Engineer: A glutamate on one strand of our target, an LEA-2 subgroup domain-containing protein from Thermofilaceae, presents its negative charge to a nanobody.

Target: MYVYFAYSRWYLEVFSIKTLNVTLENWTLGTNQRPFVEVRLRIESSNREPLRVNYITVSVQQGSETLREVTLSYPQGLPLAGSRAFTARLELPSYADPHCLSRGGCFFRVEVGVVSRFGIVPLQFTLSP

Starting nanobody: QVQLVESGGGLVQAGGSLRLSCAASESISSFVGVGWFRQAPGPEREFVATINWFTGRTYYRNSVKGRFTISRDNAKNTVYLQMNNMKPEDTAVYYCAASTNTVFKGDTDADYWGQGTQVTVSS

How do they meet, numbering each chain sequentially rather than by an antibody scheme?

Analyst: Every structure and outcome here is a prediction, with no measured affinity behind it. That glutamate is E69. In the binder's CDR2, N52 hydrogen-bonds to it and to target T71, while F54 and T55 rest against target Y55. Binder V32 in CDR1 covers T71, and binder R57 and K105 pair with target E111 and E65. This design is our first reference.

Engineer: Should I expect F54Y in CDR2 with V103N in CDR3 to leave binding intact, or change it?

Analyst: Change it, much for the worse, with no reliable complex predicted. F54 lies against target Y55, T71 and S73, and V103 grazes E69. Both substitutions add polarity, and this trial cannot separate them.

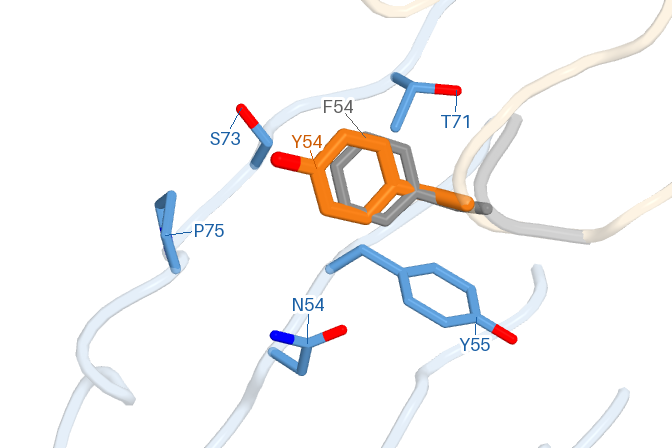
F54Y near target Y55, T71 and S73, with the old side chain gray, the new one orange and target residues blue. Here and below, any dashes link polar atoms that lie close in one sampled model; the discussion ignores those that don't recur across predictions.

Engineer: Does a variant with R57Y in CDR2, plus K105W and T108E in CDR3, bind less well than the reference?

Analyst: Yes, far less well in the prediction, and its placement is uncertain. T108 has no lasting contact, but aromatic rings cannot replace the salt bridges from R57 and K105 to target E111 and E65, a plausible cost.

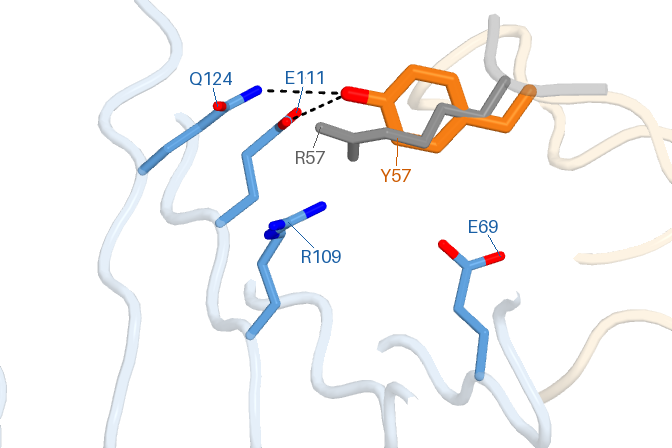
R57Y near target E69, R109 and E111.

Engineer: Would you expect F54Y with T108D to help the binder engage?

Analyst: Yes, it should help, and this becomes the reference. D108 gains a salt bridge to target R68. Y54 keeps target Y55 and S73 and trades T71 for N54, while binder T55 loses E111. Neither substitution is isolated, but tyrosine evidently fits, casting suspicion on V103N earlier.

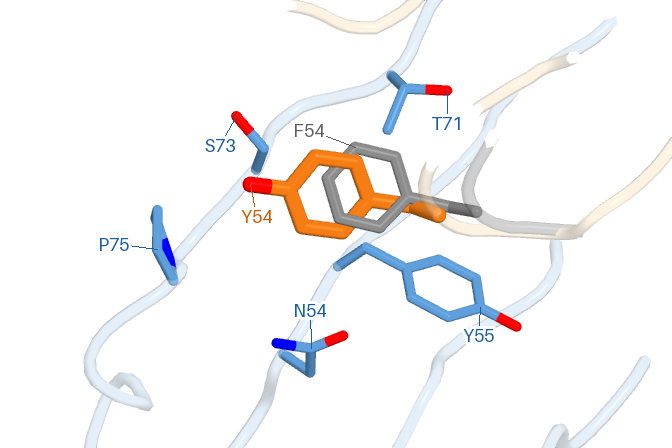
F54Y near target N54, Y55, T71 and S73.

Engineer: Does V32Y with N52H reduce affinity?

Analyst: Yes, predicted affinity falls sharply, and no dependable pose emerges. V32 and N52 both meet target T71, and N52 also bonds to E69. Rings may be too bulky there.

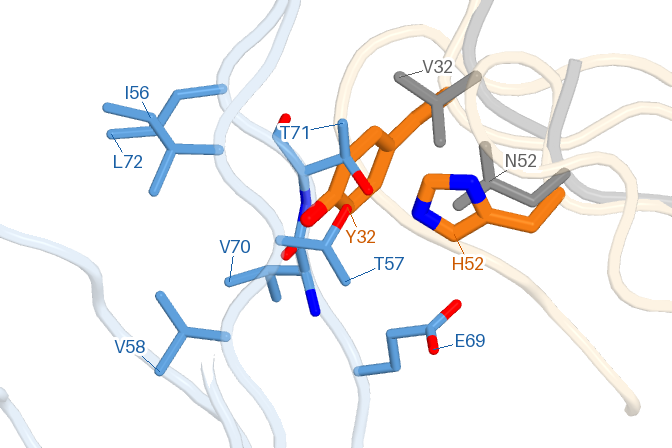
N52H and V32Y overlaid on the earlier pose, near target E69, V70 and T71.

Engineer: Should V32L with N101Y in CDR3 preserve binding, or alter it?

Analyst: Alter it, greatly for the worse, with the predicted docking unresolved. V32 touches target T71, and N101 bonds to it backbone to backbone. Tyrosine could still make that bond, so crowding or a reshaped loop seems likelier than lost chemistry.

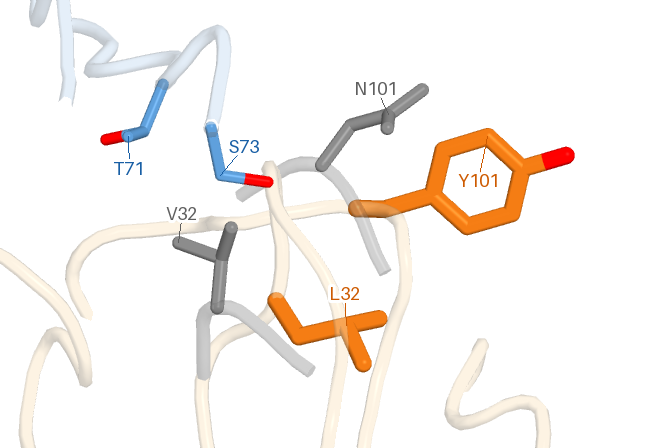
N101Y and V32L overlaid on the earlier pose, near target T71 and S73.

Engineer: Does the V32T and T55H variant bind less well?

Analyst: Yes, it is predicted to be much weaker, without a trustworthy pose. Threonine keeps valine's shape but brings a hydroxyl beside target T71, while histidine enlarges the side chain against target Y55. Either could be responsible.

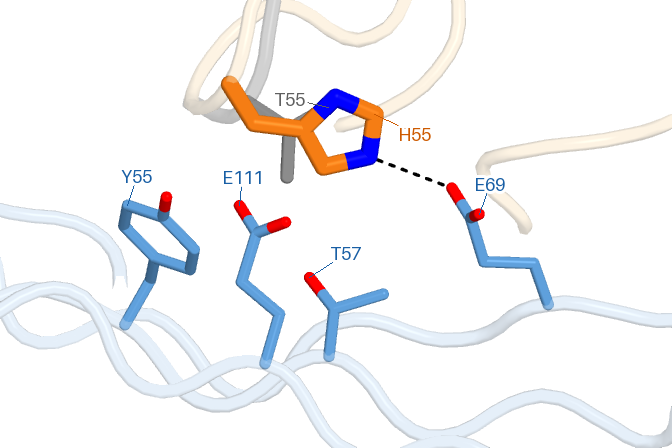
T55H near target Y55, T57 and E111.

Engineer: Would Y54K, with N101V and T102M in CDR3, help engagement?

Analyst: No, it should hinder it badly, leaving the arrangement uncertain. Lysine removes the ring lying against target N54, Y55 and S73. The other two may disturb the loop where N101 and T102 bond to the backbone of target T71 and E69.

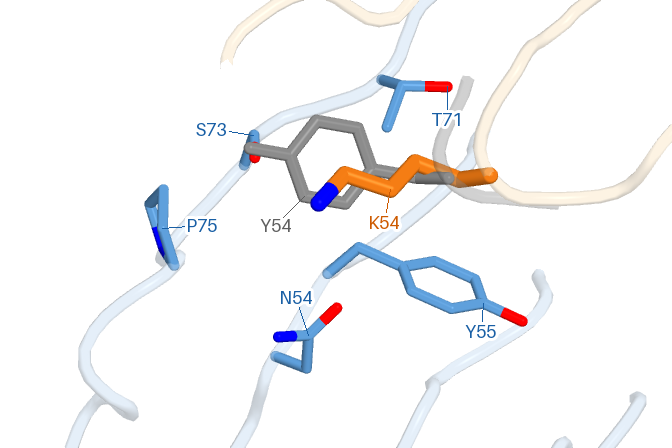
Y54K near target N54, Y55 and S73.

Engineer: Do Y54F, R57S and Y59R, all in CDR2, lower affinity?

Analyst: Yes, steeply by prediction, with no convincing complex. In the reference, R57 bridges to target E69 and E111, and Y59 hydrogen-bonds to E69. Phenylalanine already fits position 54 in the starting design, so I suspect the other two: moving the arginine apparently does not preserve that network.

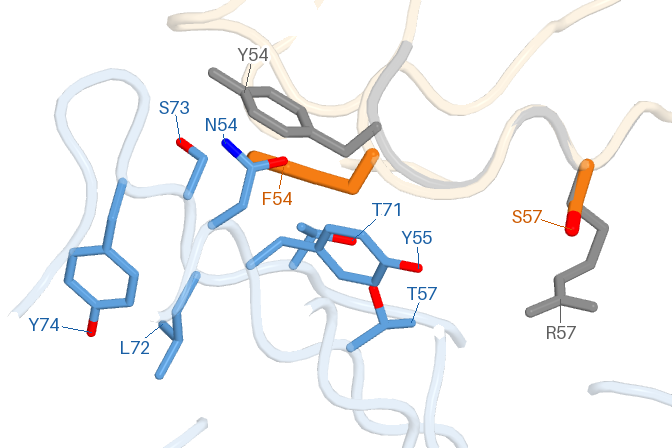
Y54F and R57S overlaid on the earlier pose, near target N54, Y55, T57 and T71.

Engineer: Should I expect S29I in CDR1 with D108L to leave binding intact?

Analyst: No, expect a change for the worse. I29 settles against target P75, which serine only brushes, and binder F104 gains contact with target T66, L67 and R68. But leucine forfeits the R68 salt bridge, N52 and T102 lose their bonds to E69, and N101 loses its bond to T71. The added nonpolar contact seems poor compensation.

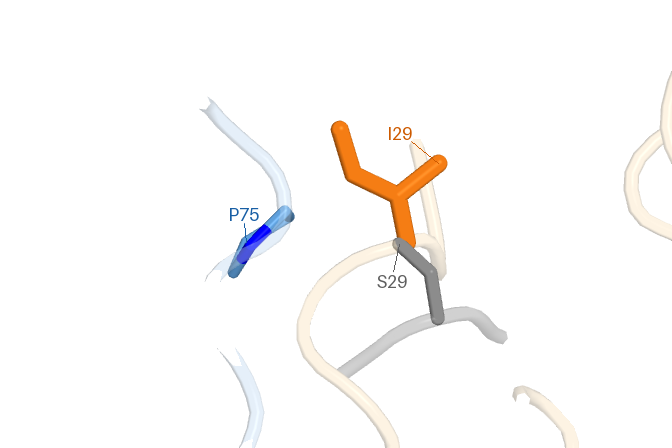
S29I beside target P75.

Engineer: Does the variant with T100V and K105R, both in CDR3, bind less well?

Analyst: No, about as well in the prediction, so the reference stays. Position 100 makes no lasting contact either way. Arginine keeps the positive charge and the hydrogen bond that K105 now makes to target T66's backbone.

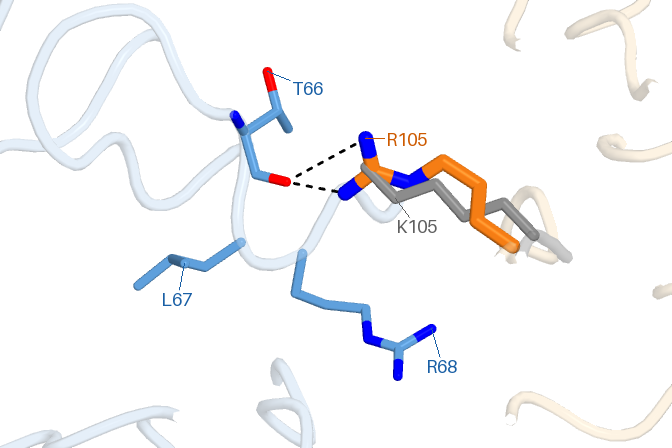
K105R near target T66, L67 and R68.

Engineer: Would you expect N52V, Y59H and D108L to help?

Analyst: No, they should hinder engagement severely, and no pose is credible. Valine cannot make N52's hydrogen bonds to target E69 and T71, histidine may fall short of Y59's reach to E69, and leucine cannot pair with R68.

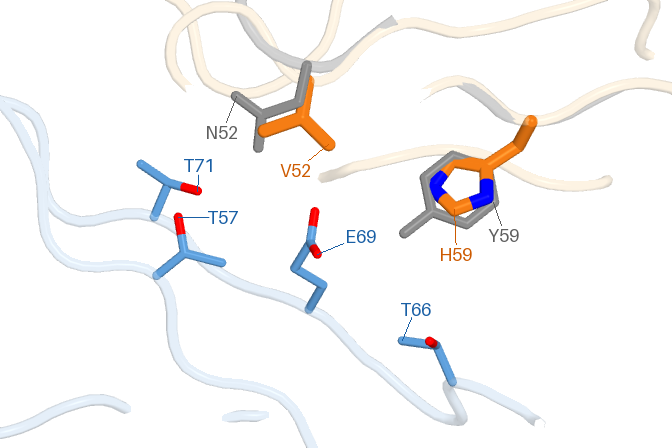
N52V and Y59H overlaid on the earlier pose, near target T66, E69 and T71.

Engineer: Does T102I with D108P reduce affinity?

Analyst: Yes, the predicted drop is large and the binding mode unclear. Isoleucine lacks a hydroxyl where T102 bonds to target E69's backbone. Proline removes the R68 salt bridge and may constrain CDR3.

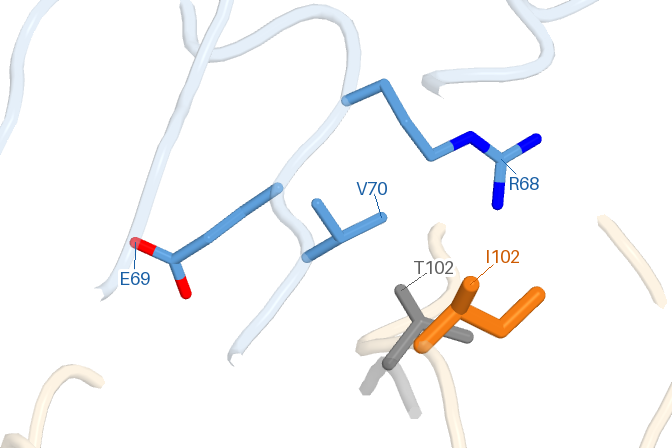
T102I near target R68, E69 and V70.

Engineer: Should N52S, Y54S and R57P leave binding as it is?

Analyst: No, expect it to worsen greatly, with no settled pose. Together they shorten the hydrogen-bonding partner of target E69 and T71, strip the ring from target Y55, and remove the charge facing E69 and E111.

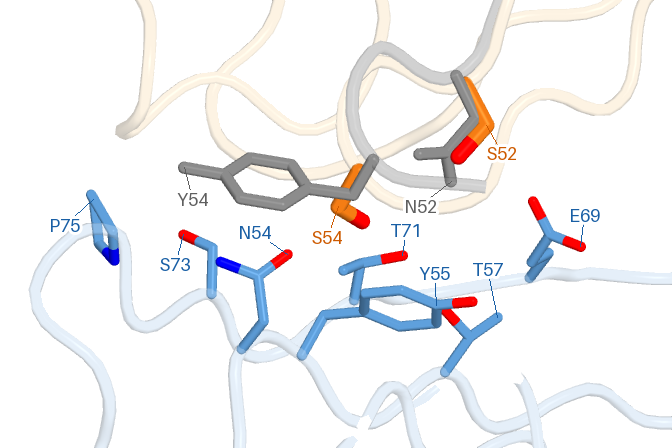
Y54S and N52S overlaid on the earlier pose, near target Y55, E69, T71 and S73.

Engineer: Does the T55M, Y59F and V103I variant bind less well?

Analyst: Yes, far less well by prediction, and its position is doubtful. Phenylalanine lacks Y59's hydroxyl for target E69. The others add bulk where T55 meets target Y55 and V103 skims R68 and E69. Any of them could matter.

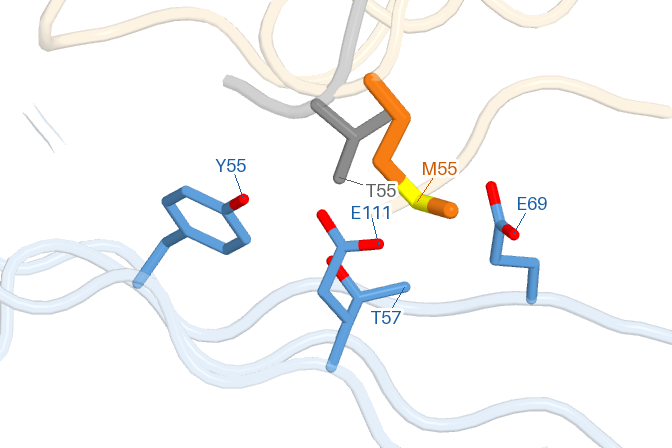
T55M near target Y55, T57 and E111.

Engineer: Would I28L in CDR1, with T100P and D108S, help engagement?

Analyst: No, predicted engagement seems about the same, and the reference stays. Positions 28 and 100 have no persistent contacts before or after. Serine gives up target R68, but binder D107 takes over the salt bridge and F104 gains T66. That may offset the bonds lost from N52 to E69 and from N101 to T71.

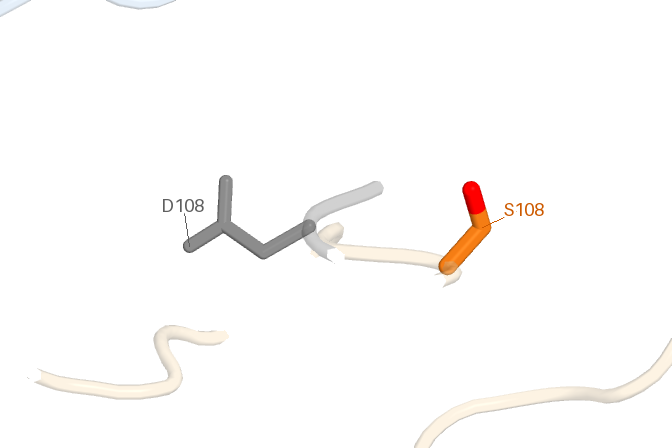
D108S with the old binder overlaid on the new pose, and no target residue close enough to draw.

Engineer: Do I28F, T102R and G106E in CDR3 reduce affinity?

Analyst: No, they raise predicted affinity greatly, making this the reference. R102 gives up threonine's bond to target E69's backbone and lies against V70, while binder V103 gains a backbone hydrogen bond to R68. Yet R102 sits near R68's like charge, and positions 28 and 106 form no regular contacts before or after. The contacts explain the gain only partly, and no single substitution can be credited.

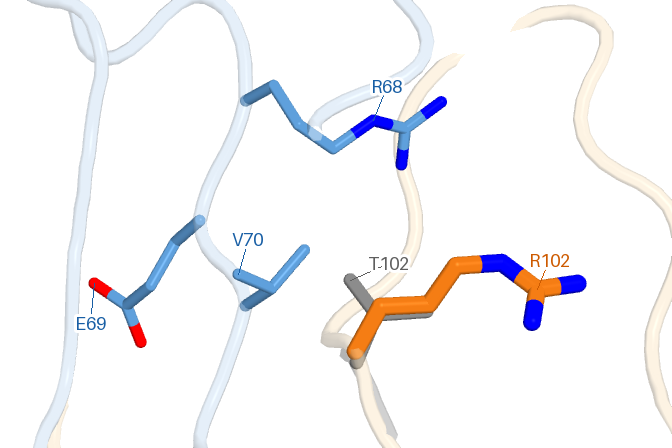
T102R near target R68, E69 and V70.

Engineer: Should I expect N52D with R102G to preserve binding, or change it?

Analyst: Change it, much for the worse, with no reliable pose predicted. Aspartate puts a negative charge where N52 bonds to target E69, probably repelling it. Glycine relieves the like-charge pairing with R68, but abandons V70 and may loosen the loop.

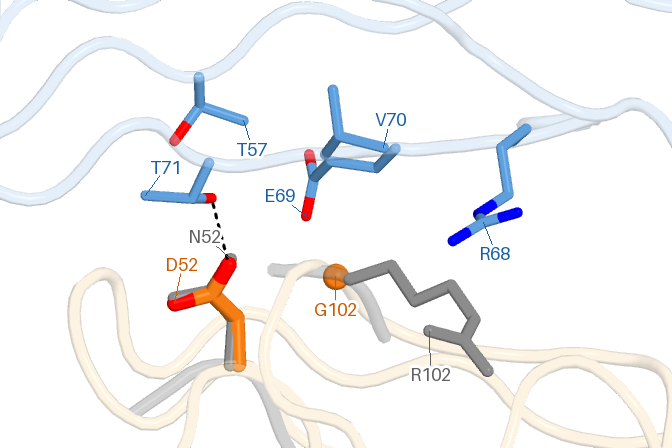
N52D and R102G near target R68, E69, V70 and T71.

Engineer: Which design comes out best?

Analyst: The one carrying I28F, F54Y, T102R, G106E and T108D. It is predicted to bind far better than the start, with a confidently modelled interface.

Final nanobody: QVQLVESGGGLVQAGGSLRLSCAASESFSSFVGVGWFRQAPGPEREFVATINWYTGRTYYRNSVKGRFTISRDNAKNTVYLQMNNMKPEDTAVYYCAASTNRVFKEDDDADYWGQGTQVTVSS

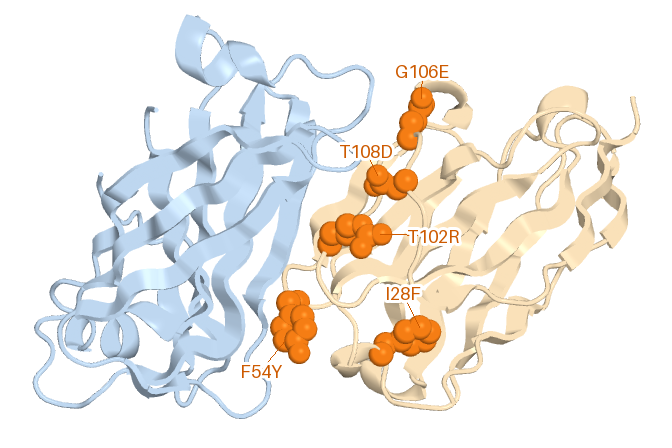
The final complex, with the target pale blue, the binder pale orange and side chains that differ from the start as orange spheres.

Engineer: What does this target want from a binder?

Analyst: The predictions favor polar partners along the target strand from T66 to T71. Target E69 is served by the binder's neutral amide N52, hydroxyl-bearing Y59 and positive R57, which also reaches E111. Binder N101 and V103 make backbone bonds to T71 and R68, R102 covers V70, and lysine or arginine at 105 meets T66's backbone. Target R68 suits a nearby acid, here D108, which also pairs with target R34. An aromatic ring at binder 54 and compact T55 suit target Y55, with V32 against T71.

They disfavor trading that polar network for hydrophobic contact, adding bulk around T71, or placing an acid beside E69. Binder positions 28 and 100 look more permissive. Since substitutions always come in groups, these single-position preferences remain inferences.